The target is an HTH hxlR-type domain-containing protein from Pseudomonadota: MQRKRLGEDPCPIARSLDVIGDWWSLLIVREAMQGTCRFSDFQQHLGLARNILSTRLRKLVEQGVLETQPSAERGDHKEYHLTAKGRGLDPVLRALYAWGKEHLFAEA

The starting binder is a nanobody, numbered sequentially along its chain: QVQLVESGGGLVQAGGSLRLSCAASGRDVNRLEFGWFRQAPGKEREIVGAIIGHGYDSYYADSVRGRVTISRDYAQNTVYLQMNSLKPEDTAVYYCAATSSKDYGGYKKPSDYQYWGQGTQVTVSS

A model of the two together, with the target as the first chain:
């Protein structure tokens, strides 16, 4: 099976999918838009296994969507915060919501 | 515990504008869904509008359609109600209300909301 290198594709959509094209990345960004910043809160809110969440958060930091900061109160706990690049995903989430609401729900 | 505090009410002439604020405090307040309600003397509390769907969707009552906008500032944990072209009929106590984020459930009735502010008076003179 041949693996595509979306990060090298000339299409901006394909390049975007290299960053956010998995099942979880946009849901993590949605949580961060709402102020979620601690690993345990992401885990509780999204219900992800620890290893899956850890991998996805690391990827989003490496891609510049999130950045880590020390906890404001103390110590060795990290907080994950949106960057300007990450905040640029807000219109994408808005469009995804509108499309999903229109097409993916049974009418009452 | 979640607390909601409205501000920005006051006296304004017809045709004027006001922006109401709802400062939210407590754990995970930015995950809440928010509505604005109003109650005129002798009337039941009625919806003005709601910001729902994780902030990506909005509802506005027909009586205010085109004249109000609800917005959020996640950094300040504050929800706003911008009201334009105010009419004497808009005179009421305005309430901020919040509830946990839910699927397609109700958002138009007071019973749909868990948390309430104390209200802020808006008076529109002719």
């Amino acid at each position: 099976m041949q693996r595509k290198r979306l990060g090298e594709d000339p299409c901006p959509i394909a390049r975007s999918l290299d960053v956010i094209g998995d099942w979880w990345s946009l849901l993590i960004v949605r949580e961060a838009m709402q102020g979620t910043c601690r690993f345990s809160d992401f885990q509780q809110h999204l219900g992800l296994a620890r290893n899956i969440l850890s991998t996805r958060l690391r990827k989003l930091v490496e891609q510049g969507v999130l950045e880590t900061q020390p906890s404001a109160e103390r110590g060795d706990h990290k907080e994950y915060h949106l960057t300007a690049k990450g905040r640029g995903l807000d219109p994408v989430l808005r469009a995804l919501y509108a499309w999903g609401k229109e097409h993916l729900f049974a009418e009452a | 515990q979640v607390q909601l505090v409205e501000s920005g009410g006051g006296l304004v002439q017809a045709g004027g504008s006001l922006r109401l604020s709802c400062a939210a405090s407590g754990r995970d307040v930015n995950r809440l869904e928010f509505g604005w309600f109003r109650q005129a003397p002798g009337k039941e509390r009625e919806i003005v509008g709601a910001i729902i769907g994780h902030g990506y969707d909005s509802y506005y009552a027909d009586s205010v359609r085109g004249r109000v906008t609800i917005s959020r500032d996640y950094a300040q944990n504050t929800v706003y109600l911008q009201m334009n072209s105010l009419k004497p009929e808009d005179t009421a106590v305005y309430y901020c209300a919040a509830t946990s984020s839910k699927d397609y459930g109700g958002y138009k009735k007071p019973s749909d909301y868990q948390y309430w502010g104390q209200g802020t008076q808006v008076t529109v003179s002719s």

The site is mostly helical. The binder's CDR1 meets the target's Glu31, Gln34, Asp41 and His45, while CDR2 lies against Arg30, Gln34, Asp90, Leu93, Arg94, Tyr97 and Lys101, and CDR3 reaches Lys101 and Phe105. All structures and binding changes here are computed predictions, not observations.

## Y104L

With Y104L in place, predicted binding is stronger than for the starting design. In CDR3, Tyr104 rests against the target's Lys101 and Phe105, whereas the smaller leucine makes no lasting contact. The contacts do not explain the gain. This mutant becomes the best design so far.

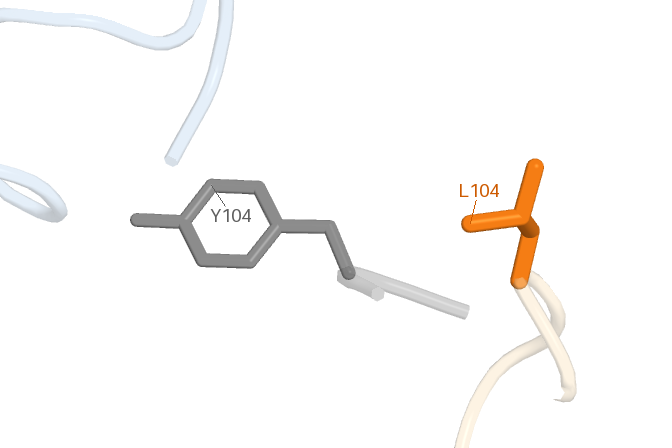
Y104L, with the old binder laid onto the new pose and no target residue near enough to draw; close-ups show the old side chain gray, the new orange and target residues blue. These views use one predicted model apiece and draw its polar contacts as dashes; the description keeps to bonds found in a majority of the models.

## G53W

Following G53W, predicted affinity falls far below that of the best design so far. Gly53 in CDR2 only grazes the target's Tyr97, and with tryptophan there the complex cannot be modelled reliably. The bulky indole probably has no room.

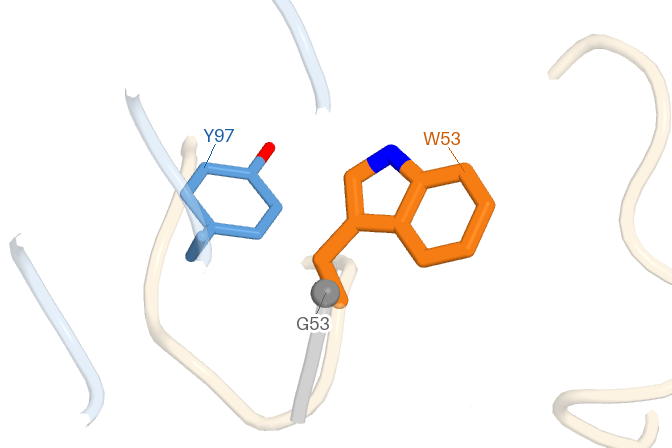
G53W beside the target's Tyr97.

## G53T

The G53T mutant is predicted to bind much more weakly than the best design so far. Threonine is far smaller than tryptophan, yet it too yields no dependable complex. Even a modest side chain may crowd this spot by the target's Tyr97, or the loop may need a backbone shape that glycine adopts more easily.

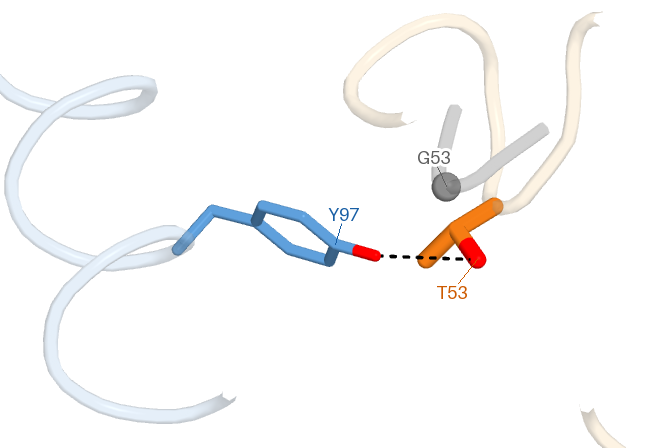
G53T beside the target's Tyr97.

## H54Y

The binder receives H54Y, and the predicted outcome is an improvement. His54 in CDR2 lies against the target's Arg30 and Gln34 and hydrogen-bonds to the latter. Tyrosine gives up that bond but keeps both neighbors, and its larger ring plausibly covers their long side chains better. The swap is carried forward.

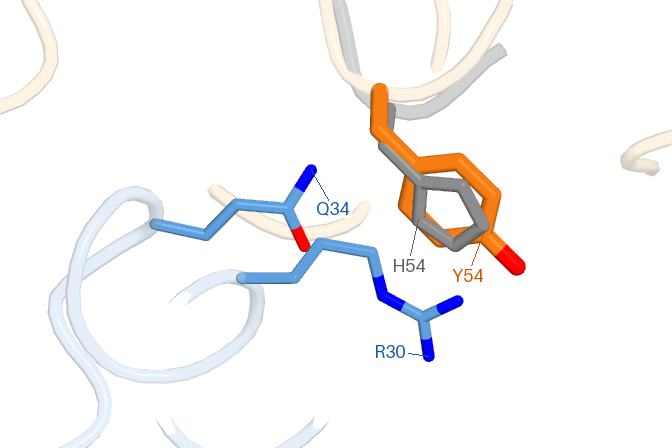
H54Y with the target's Arg30 and Gln34.

## G55R

With G55R in place, modelled binding is about the same as for the best design so far. Gly55 in CDR2 just brushes the target's Arg94. Arginine forms a salt bridge with the target's Asp90 but brings its positive charge close to Arg94, so attraction and repulsion may cancel. Glycine stays.

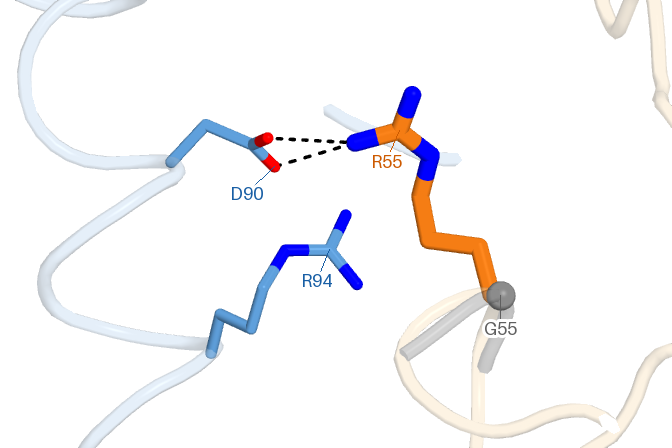
G55R with the target's Asp90 and Arg94.

## L104I

Predicted affinity is maintained after L104I. In the model of the best design so far, Leu104 now touches the target's Phe105, and isoleucine does likewise, as suits two similar hydrophobic side chains. The binder's Arg27 also picks up a salt bridge to the target's Asp41, with no evident benefit. Leucine is retained.

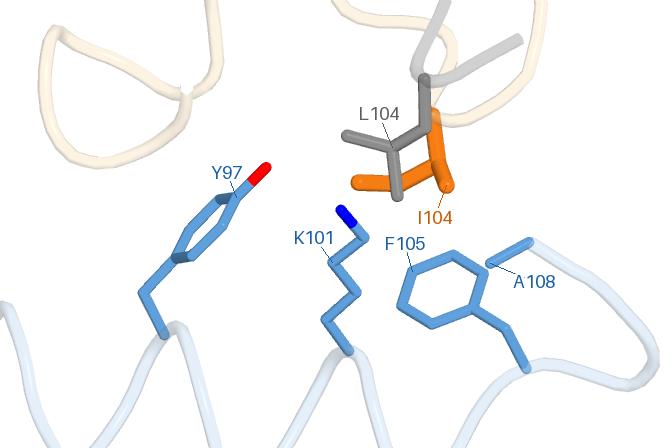
L104I with the target's Tyr97, Lys101, Phe105 and Ala108.

## D57R

For D57R, the prediction is a large loss of binding. Asp57 in CDR2 rests on and hydrogen-bonds to the target's Tyr97, and forms a salt bridge with Lys101. The mutant has no reliable bound arrangement, probably because reversing the charge turns attraction to the lysine into repulsion.

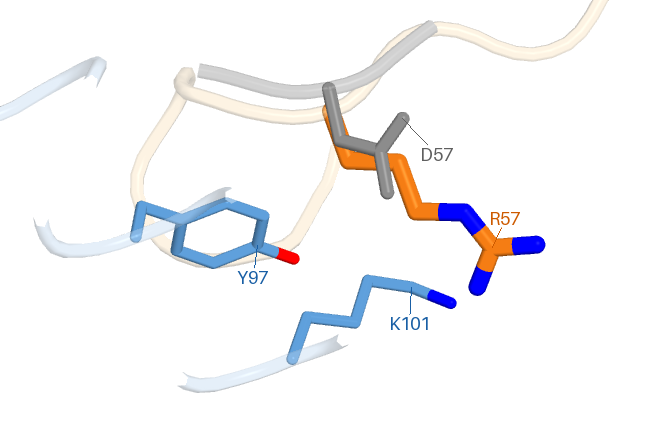
D57R with the target's Tyr97 and Lys101.

## Y56F

The swap Y56F brings no real change in computed binding. Tyr56 in CDR2 nestles against the target's Leu93, Arg94 and Tyr97, its hydroxyl bonded to Asp90. Phenylalanine loses that bond, keeps the packing and also touches the target's Arg30. The ring therefore seems to matter more than the hydroxyl. Tyrosine remains.

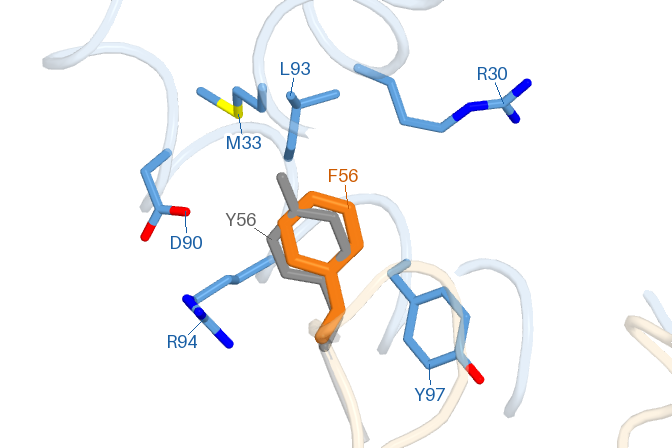
Y56F amid the target's Arg30, Met33, Asp90, Leu93, Arg94 and Tyr97.

## R31V

With R31V in place, predicted binding is stronger than for the best design so far. The binder's Arg31, in CDR1, forms a salt bridge with the target's Glu31 and both touches and hydrogen-bonds to His45. Valine keeps only the packing on His45.

Nearby, the binder's Asp28 and Asn30 gain hydrogen bonds to the target's His45 and Thr36, respectively, although Asp28 also nears the like-charged Asp41. The compact valine may let the loop settle better, outweighing the lost salt bridge. This swap is kept.

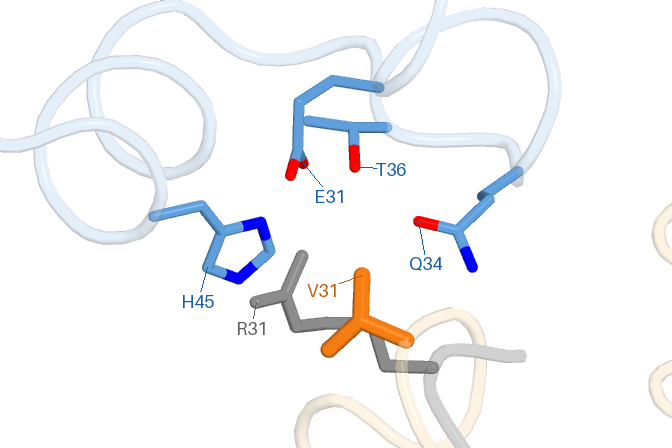
R31V with the target's Glu31, Gln34, Thr36 and His45.

## N30G

Predicted affinity drops sharply following N30G. Asn30 in CDR1 hydrogen-bonds to the target's Thr36 and to the backbone of Gln34. Glycine has no side chain to make such bonds and may also loosen the loop, which could explain why no convincing complex emerges.

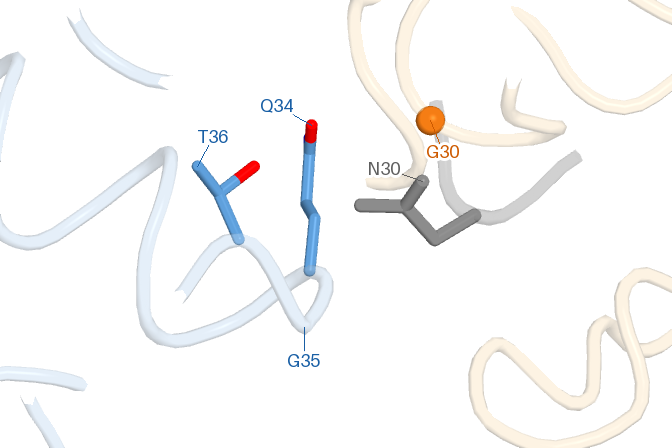
N30G with the target's Gln34, Gly35 and Thr36.

## G53L

The G53L mutant is expected to bind far more weakly than the best design so far. Leucine presses on the target's Tyr97, which glycine only skims, while the binder's Tyr56 loses its hydrogen bond to the target's Asp90. Since Y56F sheds that bond harmlessly, its loss here more likely signals a displaced CDR2 than causes the decline.

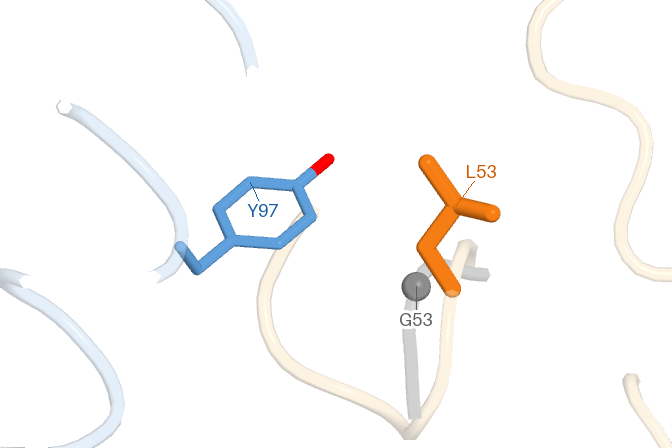
G53L beside the target's Tyr97.

## G53I

With G53I, the predicted outcome is a steep decline. Isoleucine also leans on the target's Tyr97, and the binder's Tyr56 again loses its bond to Asp90. New hydrogen bonds run from the binder's Tyr54 to the target's Arg30 and Gln34, and from framework Tyr74 to Gln34, but apparently cannot offset a poorer fit.

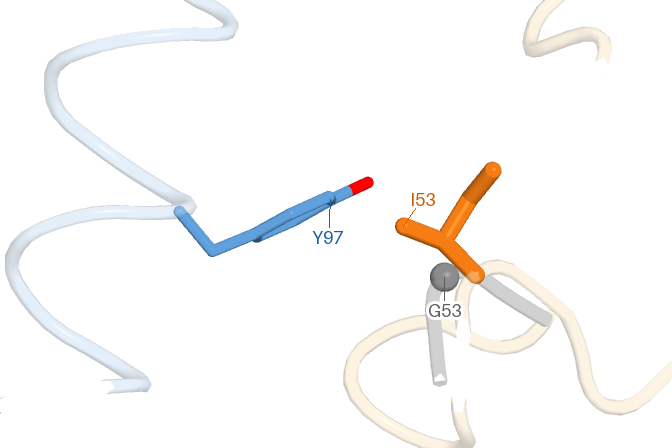
G53I beside the target's Tyr97.

## Y54T

With Y54T in place, modelled binding is weaker than for the best design so far. Threonine touches the same target residues as tyrosine, Arg30 and Gln34, but presumably covers less of them. Together with H54Y, this suggests that a broad ring suits the position.

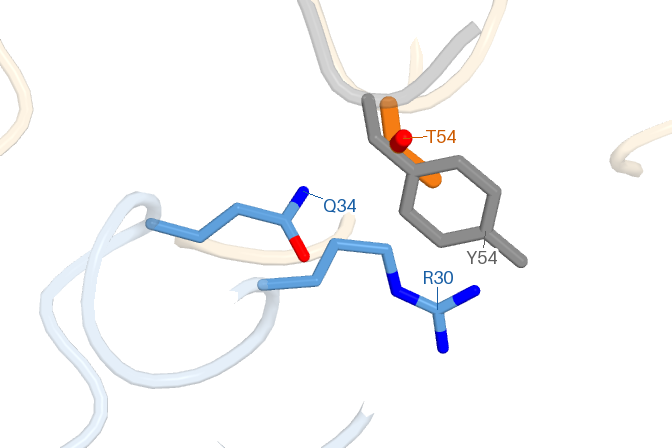
Y54T with the target's Arg30 and Gln34.

## G53H

Computed affinity decreases following G53H. Unlike glycine, histidine packs against the target's Tyr97 and hydrogen-bonds to it, which may be why the loss is milder than for the other swaps here. Still, the binder's Tyr56 trades its bond to the target's Asp90 for contact with Arg30, again hinting at a shifted loop.

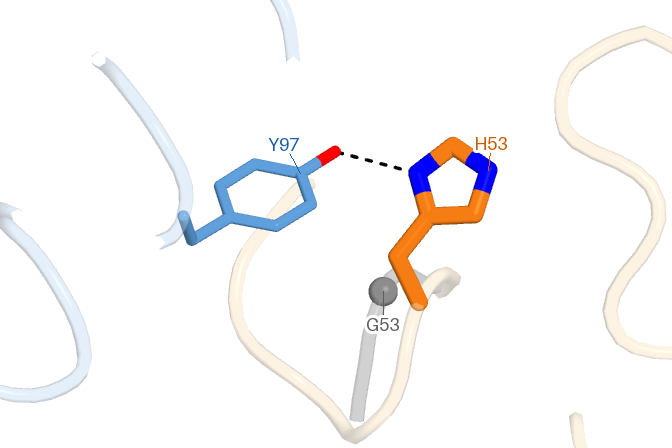
G53H beside the target's Tyr97.

## Y56R

For Y56R, predicted binding is greatly weakened. The binder gives up the ring seated against the target's Leu93, Arg94 and Tyr97, and no trustworthy complex results. Arginine could in principle pair with the target's Asp90, but a flexible, charged chain beside Arg94 is probably a poor substitute for aromatic packing.

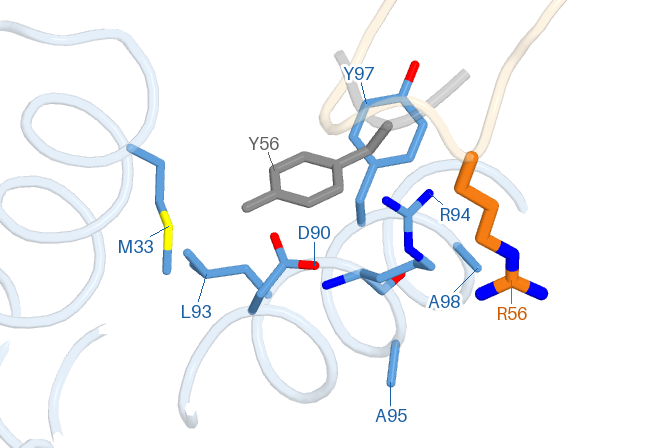
Y56R laid onto the earlier design's pose, with the target's Met33, Asp90, Leu93, Arg94, Ala95, Tyr97 and Ala98.

## G53Y

The swap G53Y brings a large predicted decline. Tyrosine adds packing on the target's Tyr97, while the binder's Tyr56 once more loses its bond to Asp90 and contacts Arg30. The added bulk appears to unseat CDR2, and glycine stays.

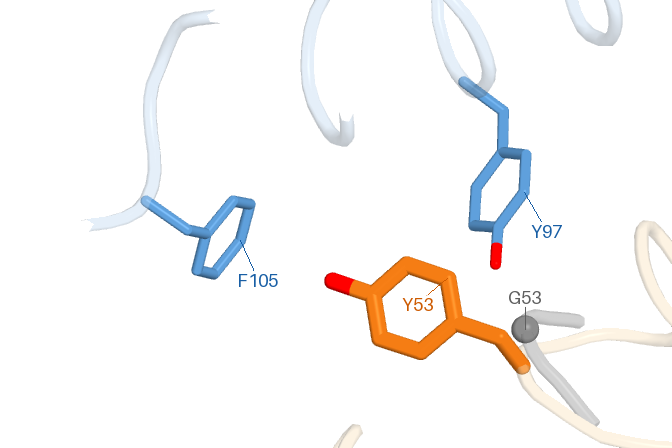
G53Y with the target's Tyr97 and Phe105.

## What the target wants

The best design overall carries R31V+H54Y+Y104L and is predicted to bind far better than the start, with moderate confidence in its modelled interface: QVQLVESGGGLVQAGGSLRLSCAASGRDVNVLEFGWFRQAPGKEREIVGAIIGYGYDSYYADSVRGRVTISRDYAQNTVYLQMNSLKPEDTAVYYCAATSSKDLGGYKKPSDYQYWGQGTQVTVSS

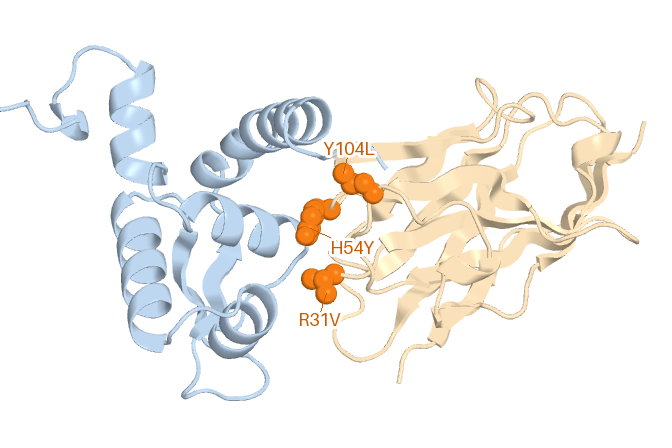
The whole final complex, with the target pale blue, the binder pale orange and the changed side chains as orange spheres.

The predictions favor an interface carried by CDR2 and CDR1. In CDR2, they call for tyrosine at 54 against the target's Arg30 and Gln34, tyrosine or phenylalanine at 56 against Leu93, Arg94 and Tyr97, and aspartate at 57 facing Lys101. In CDR1, they favor asparagine at 30 to bond with the target's Gln34 and Thr36, and compact valine at 31 against His45. At binder position 104, near the target's Phe105, leucine or isoleucine serves.

The predictions argue against replacing the binder's Gly53, where every side chain tried does worse, and against arginine at 56 or 57, glycine at 30 and threonine at 54. On this target, preserving the fit of the loops appears to count for more than adding a salt bridge or hydrogen bond.